# Side-chain changes at a nanobody interface with the endonuclease VapC

The site considered here on the bacterial tRNA(fMet)-specific endonuclease VapC mixes basic, neutral polar and hydrophobic groups across helices and loops. A binder must compensate the charges and hydrogen-bonding groups it removes from water while also covering the nonpolar surface. Everything said here about binding derives from computed structures and outcomes, not from measurements.

Target sequence: MKYLLDTDHISCIQRRSRQDFQRLKSRMARYSSQDFALSIISFHEQTLGAHTFINRAKNNAEILKGYTLLREILQDFSKFPVLAFDEKALMIFERLQKKKVRIGTMDLKIASIALSRDLVLLTRNDQDFIKVPDLKMEDWISEV

Starting nanobody: EVQLVESGGGLVQAGGSLRLSCVASGIIIETHEMAWYRQPPGNERDWVATIYEDSISYADSVKGRFTVSRDNAKNTLYLQMNSLEPEDTATYYCWDMDSWIWGQGTLVTVSS

Computed backbone of the complex, before any changes:
């Protein structure tokens, strides 16, 4: 296990058949599936999005779409190891908060999971994550 | 147990056509994200095409010459390759992204 996918990379994989995201999938295909993990925080972020969509649905078609999104999130996250926000990650998270690392709370939790397991975070959000000391990150979505 | 078995590779002259097949077992390809990749001699695997439900995407290098299709009743993925060029010489692989399973590959050689 070498890489942790941030929510943006997970979303890219979920947008199947899109040509601009095939580069990410092609690069991942060179590795074992065991080299990649997802975090419970990304599951939390995506399920919040689906919950908001369901709560704002104005008609039966939108209700059906909302529950389809929620079911797809569950199915997609079942295909990879999903890492917990455990005591080790929590200790790192609290340490980073005391150091006043100012990024979004969910992003800081994702970074803490990556640090706790010495993983490379795959993310498009280098502007925020560069603020986290010792965090290894790479962007596999952007063009070179 | 998921298995993908490619076939239909061989030697063909430039400008010719060839149809590859990928027979799947242990999955229903209709509901999976399926792809064709190719590995030219001495190079890394390159993406060729992806199919998911009714959506199909092609690499720029094969667009207009290659066509992906599937036969759900036979659980088989196809790659129709037309106007073949020597640069299309490679081992062609079928890949199921949802199970992370590769076929064994089938060799295509395009002679000038």
């Amino acid at each position: 296990m070498k890489y942790l996918l941030d929510t943006d990379h997970i979303s890219c994989i979920q947008r199947r058949s899109r040509q601009d995201f095939q580069r990410l999938k092609s690069r991942m295909a060179r590795y074992s599936s065991q080299d990649f993990a997802l975090s419970i925080i990304s599951f939390h972020e995506q399920t919040l999005g689906a919950h908001t969509f369901i709560n704002r649905a104005k008609n039966n078609a939108e209700i059906l779409k909302g529950y389809t999104l929620l079911r797809e999130i569950l199915q997609d996250f079942s295909k990879f190891p999903v890492l917990a926000f455990d005591e080790k990650a929590l200790m790192i998270f609290e340490r980073l908060q005391k150091k006043k690392v100012r990024i979004g709370t969910m992003d800081l939790k994702i970074a803490s999971i990556a640090l706790s397991r010495d993983l490379v975070l795959l993310t498009r959000n280098d502007q925020d994550f560069i603020k986290v000391p010792d965090l290894k990150m790479e962007d596999w979505i952007s063009e070179v | 147990e998921v298995q993908l078995v490619e076939s239909g590779g061989g030697l063909v002259q430039a400008g010719g056509s060839l149809r590859l097949s990928c027979v799947a077992s242990g999955i229903i390809i209709e509901t999976h994200e399926m792809a064709w990749y190719r590995q030219p001699p001495g190079n890394e695997r390159d993406w060729v095409a992806t199919i998911y439900e009714d959506s199909i995407s092609y690499a720029d290098s094969v667009k207009g010459r290659f066509t992906v299709s599937r036969d759900n009743a036979k659980n088989t993925l196809y790659l129709q390759m037309n106007s073949l060029e020597p640069e299309d010489t490679a081992t062609y692989y079928c890949w199921d992204m949802d199970s992370w399973i590769w076929g064994q590959g089938t060799l295509v050689t395009v002679s000038s």

Numbering is sequential along each chain rather than following an antibody scheme. Each round changes nanobody residues in the baseline, the best design so far, and is compared with it.

In the starting model, nanobody E33 (CDR1) forms salt bridges with target R16 and K25, and D98 (CDR3) with target R16 and K79. CDR2 lies along target R16 to Q22, while CDR3 residue W100 rests on target M28, S32, S33, F36 and F80. Framework residues Y37, W47 and W102 meet the target's helical surface from Q19 to A29.

## CDR2 and the target's R16–Q22 segment

Round 1 introduces S55N+Y58L, and predicted affinity is lower. In the baseline, these CDR2 residues make backbone hydrogen bonds, S55 to target S17 and Y58 to target Q19. Neither replacement keeps a stable contact. Because these bonds involve main chain, their loss may reflect a shift of the loop, which either change could cause.

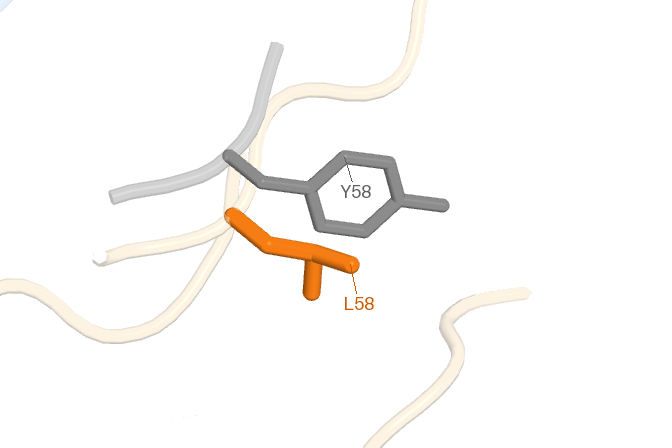
Y58L, with the old side chain gray and the new one orange; target residues, blue in the close-ups, are too distant to appear here. In every panel, a dashed line is a polar contact in that particular model; the text follows the consensus of the predictions, so the two can differ.

With I28S+S57T in round 2, predicted affinity is much lower. I28 in CDR1 has no persistent target contact, whereas S57 hydrogen-bonds to the backbone of target S17. The variant cannot be placed reliably on the target. Threonine retains the hydroxyl of serine, so the baseline contacts offer no clear explanation.

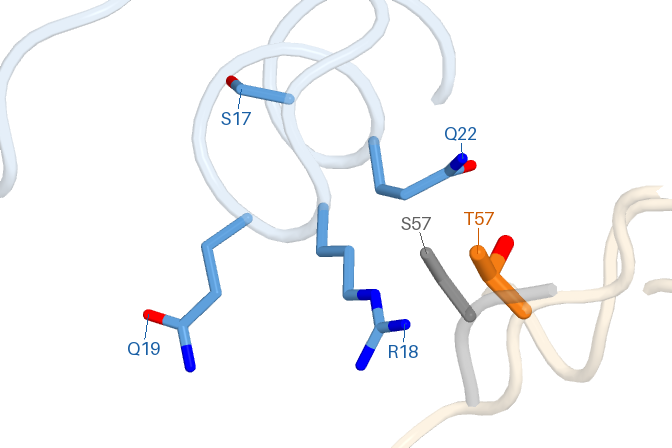
S57T beside target S17, R18, Q19 and Q22.

Round 3, E53K+I56T, also gives much lower predicted affinity, and no dependable binding mode emerges. The changes reverse a charge and make a hydrophobic position polar in CDR2. Neither original residue touches the target consistently, so lost contacts do not account for the result. The starting design remains the baseline.

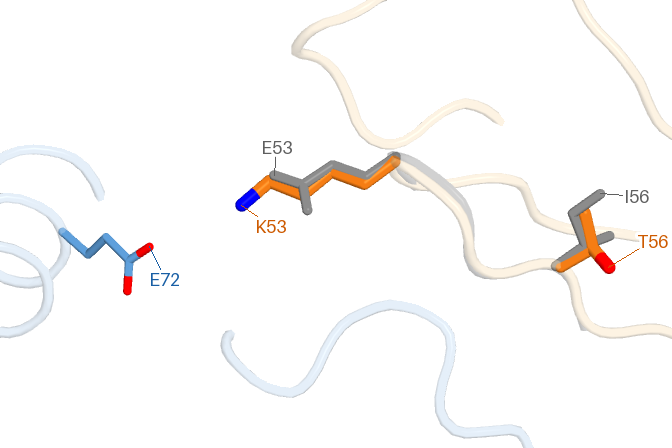
E53K+I56T, overlaid on the earlier design's pose, with target E72.

In round 4, I28S+I56T+S57T yields higher predicted affinity and becomes the baseline. T57 keeps the hydrogen bond to the target S17 backbone and now also lies against target Q19, plausibly through its added methyl group. S28 and T56 make no lasting contact, and S55 loses its backbone bond to target S17. All three changes appeared in rounds 2 or 3, so their effect seems to depend on the combination, in a way the contacts do not explain.

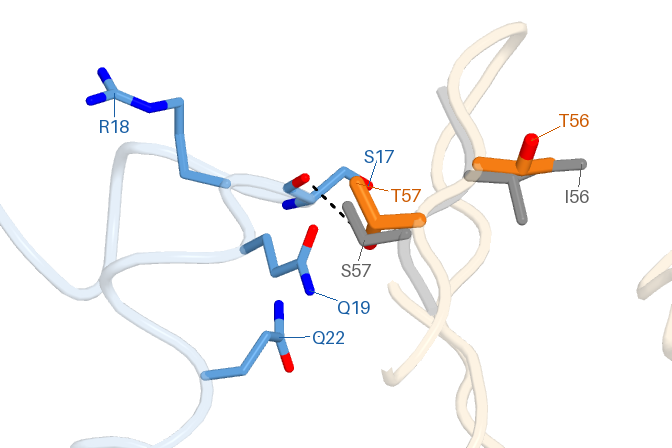
S57T and I56T with target S17, R18, Q19 and Q22.

Round 5 combines S55N+T57L+D98E, for which predicted affinity is lower. L57 trades a hydrogen bond for packing against target S17, Q19 and Q22, and N55 loses the marginal contact of S55. The longer E98 keeps the salt bridge to target K79 but not that to R16. Nanobody Y52 also loses its backbone bond to target S17, and M97 its contact with target I13. Weaker charge pairing may contribute, but no change is isolated.

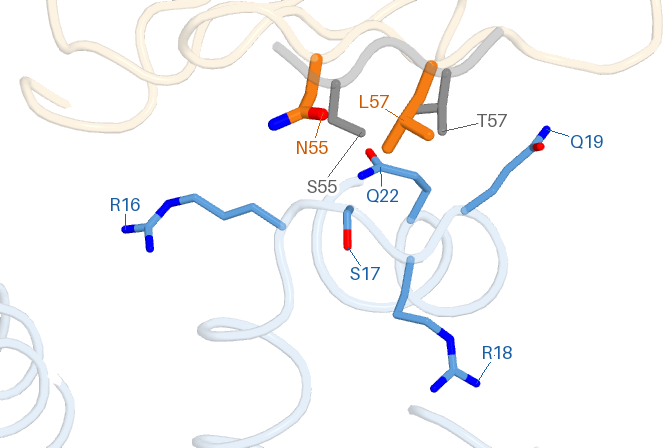
T57L and S55N near target R16, S17, R18, Q19 and Q22.

For T50L+Y52A in round 6, predicted affinity is far lower, and the arrangement of the complex is uncertain. Baseline T50 touches target S17 and hydrogen-bonds to Q22, while Y52 lies against target R16 and makes a backbone bond to S17. Leucine cannot supply the hydroxyl, and alanine removes a ring suited to covering arginine; either loss could matter.

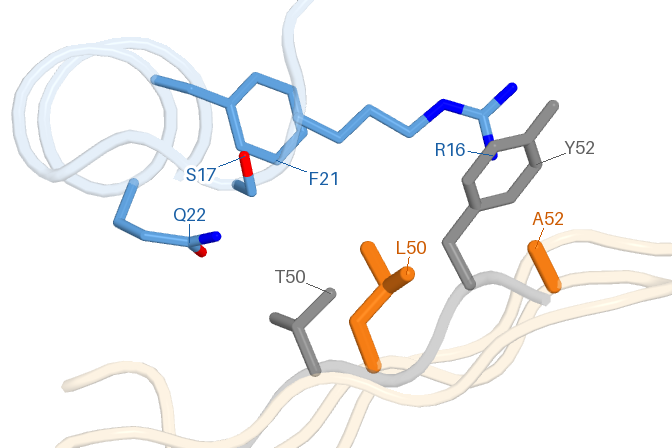
T50L+Y52A with target R16, S17, F21 and Q22.

Round 7 tests I51K+Y52F, and predicted affinity is again much lower, with no well-defined complex. Phenylalanine preserves the ring that meets target R16 but lacks the hydroxyl. I51 only grazes target S17, and a charge at this usually inward-facing position could disturb CDR2. The result therefore does not establish a need for the tyrosine hydroxyl.

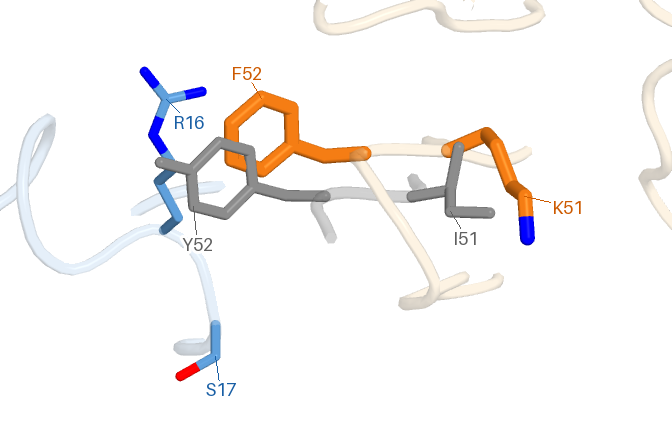
Y52F and I51K beside target R16 and S17.

## CDR3, CDR1 and the hydrophobic and basic patches

D98E+W100M, in round 8, leaves predicted affinity far lower and the binding mode unresolved. Besides covering the patch around target M28, F36 and F80, baseline W100 hydrogen-bonds to the backbone of target Y31. Methionine offers neither the broad ring nor its NH donor. Glutamate at 98 may also fit less well between target R16 and K79, as round 5 suggests.

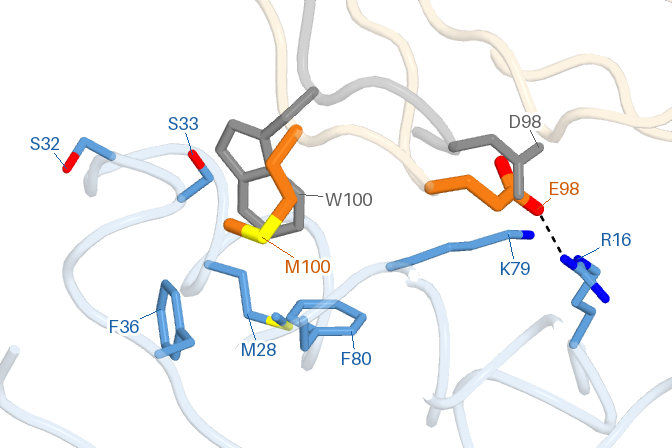
W100M and D98E with target R16, M28, F36, K79 and F80.

Round 9 pairs Y52M+W100F. Predicted affinity is much lower, and the model finds no convincing placement. Position 100 stays aromatic, but phenylalanine is smaller and cannot donate a hydrogen bond to target Y31. Position 52 simultaneously loses the ring over target R16, so the two effects cannot be separated.

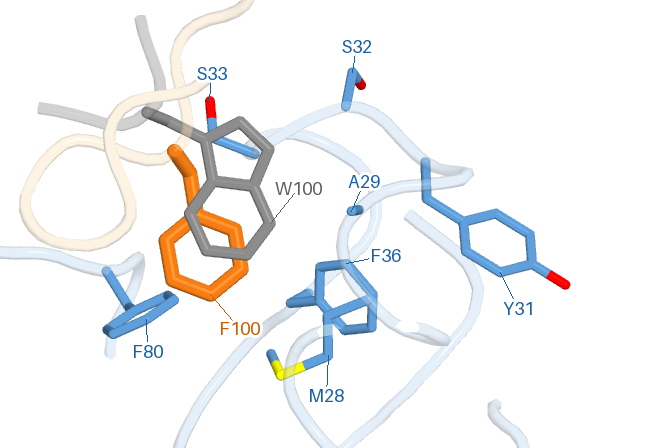
W100F among target M28, A29, Y31, S32, S33, F36 and F80.

With E33G+D98G in round 10, predicted affinity is far lower, with no trustworthy structure for the complex. Together, the baseline carboxylates pair with target R16, K25 and K79, and E33 also hydrogen-bonds to the target S17 backbone. Glycines probably leave this basic cluster uncompensated, and may loosen both loops.

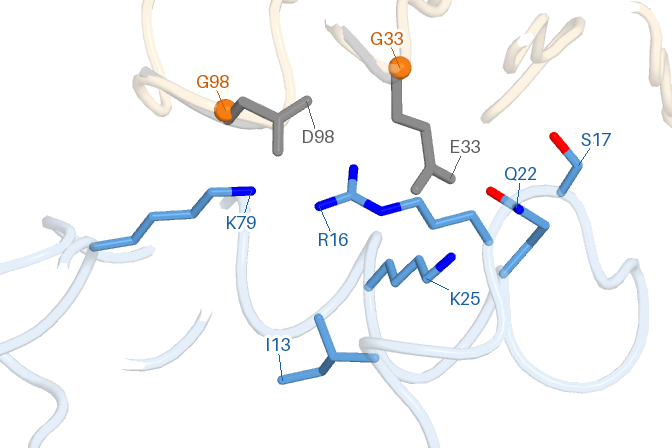
E33G+D98G, overlaid on the earlier design's pose, near target R16, S17, K25 and K79.

## CDR2 and its neighboring loops

Round 11 makes Y52G+Y58D, giving much lower predicted affinity and no settled orientation on the target. Glycine removes the side chain that covers target R16. Aspartate could in principle keep the backbone bond of position 58 to target Q19, but it replaces a ring with a charge and may alter the local conformation.

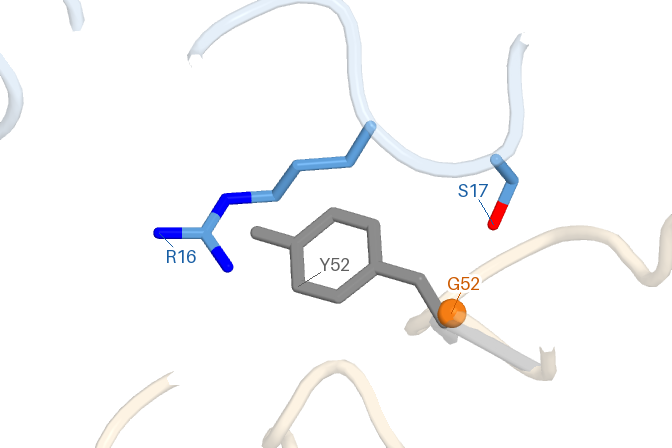
Y52G, overlaid on the earlier design's pose, with target R16 and S17.

For S55A+Y58M in round 12, predicted affinity is much lower. A55 loses the slight contact with target S17, and M58 the backbone bond to target Q19. The losses extend to unchanged nanobody residues: E33 no longer lies against target R16, W47 leaves target Q19, and Y52 loses its backbone bond to target S17. This spread suggests a less snug fit along the whole segment.

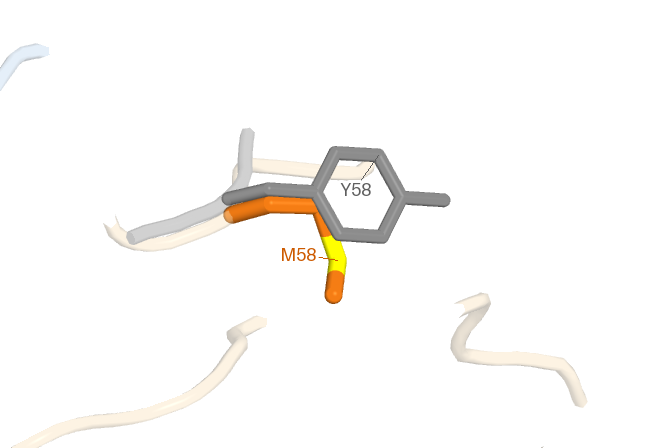
Y58M, with no target residue near enough to be drawn.

Round 13, T50S+Y58A+W100T, has far lower predicted affinity, and its docking is uncertain. Serine retains a hydroxyl that could reach target Q22, and alanine the main chain that bonds to target Q19. Threonine, however, cannot span the target's M28, F36 and F80 patch. That is a plausible cause, although all three side chains shrink together.

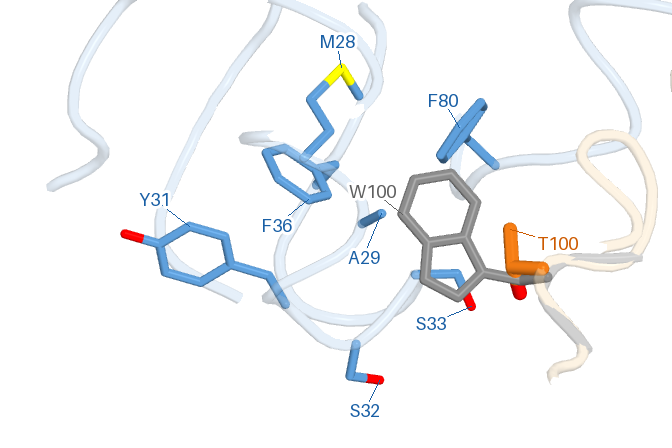
W100T, overlaid on the earlier design's pose, with target M28, Y31, F36 and F80.

In round 14, E33W+Y52D+A59W gives much lower predicted affinity and no reliable model of binding. W33 cannot form the salt bridges to target R16 and K25, and D52 offers R16 a charge in place of a ring. W59 adds bulk where alanine only brushes target Q19. Moving the carboxylate from 33 to 52 does not appear to compensate in this combination.

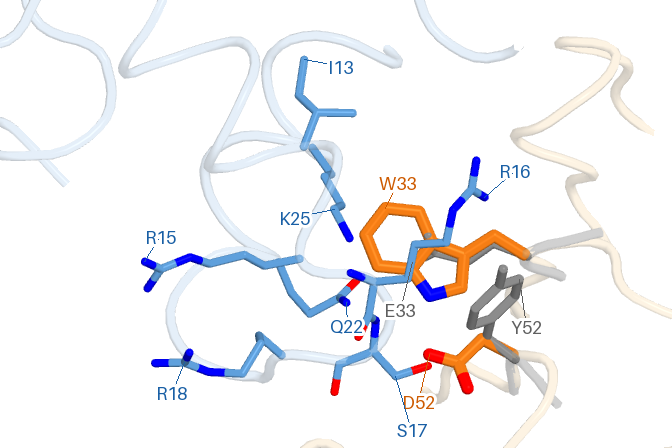
E33W and Y52D, overlaid on the earlier design's pose, near target R16, S17, Q22 and K25.

Round 15 applies T57L+M97V to the round 4 baseline; predicted affinity is higher, and both changes are retained. L57 gives up the hydrogen bond and lies against target S17 and Q19. Nanobody S55 gains a hydrogen bond to target S17 as Y52 loses its own, and V97 lacks the contacts of M97 with target I13 and K25. Unlike round 5, leucine here accompanies S55 and D98, which may preserve the polar pairing around it.

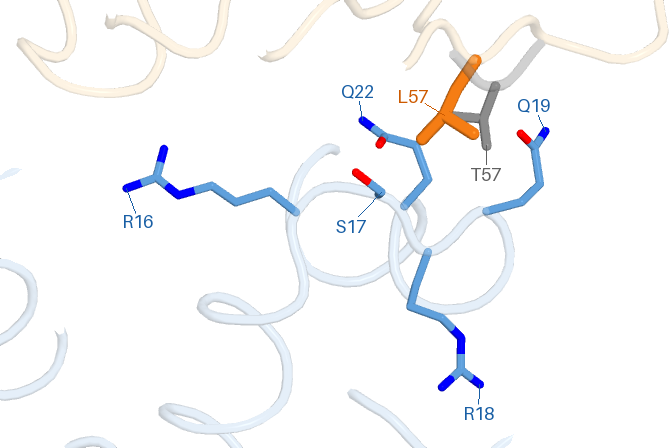
T57L with target R16, S17, R18, Q19 and Q22.

With E53K+Y58L in round 16, predicted affinity is higher, and the variant becomes the baseline. L58 keeps the backbone bond to target Q19, so that bond does not require tyrosine. K53, like E53, has no regular target contact, and the contacts do not explain the gain. Both changes accompanied lower predicted affinity in rounds 1 and 3, again suggesting dependence on the surrounding sequence.

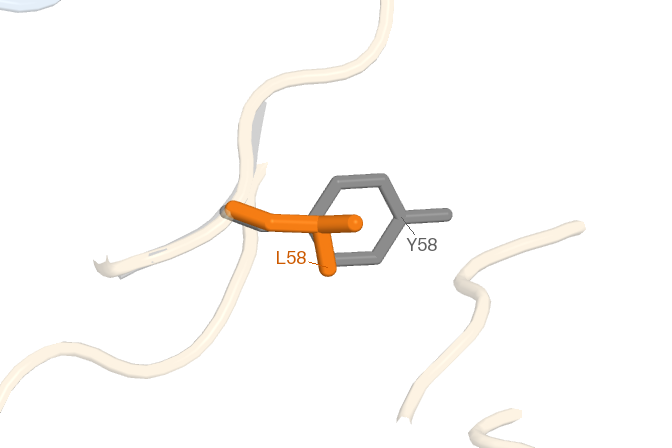
Y58L, with no target residue within drawing range.

## The resulting interface

The best design overall is that of round 16, carrying I28S+E53K+I56T+S57L+Y58L+M97V. Its predicted affinity is much higher than that of the starting nanobody, and its interface is modelled with confidence.

Final nanobody: EVQLVESGGGLVQAGGSLRLSCVASGISIETHEMAWYRQPPGNERDWVATIYKDSTLLADSVKGRFTVSRDNAKNTLYLQMNSLEPEDTATYYCWDVDSWIWGQGTLVTVSS

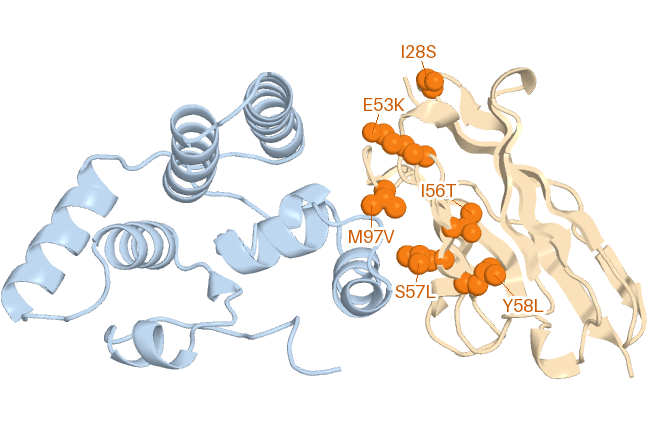
The final complex, with the target pale blue, the nanobody pale orange and side chains that differ from the start as orange spheres.

The predictions favor carboxylates at nanobody E33 and D98 facing target R16, K25 and K79, and tyrosine at 52 over target R16. They also favor tryptophan at 100, which both covers the hydrophobic patch and bonds to the target Y31 backbone. Every variant altering these positions has lower predicted affinity, though none alters just one residue. Framework Y37, W47, W95 and W102, the third at the base of CDR3, add aromatic contacts along target Q19 to A29 and are never varied.

Along target S17 and Q19, the favored arrangement is a small hydroxyl at 55, leucine at 57 and a backbone hydrogen bond from 58, where leucine can serve. The predictions argue against shrinking W100 or Y52, removing the carboxylates, lengthening D98, or replacing S55 or T50. Changes at positions without direct contacts, such as 28, 53 and 56, are best judged in combination.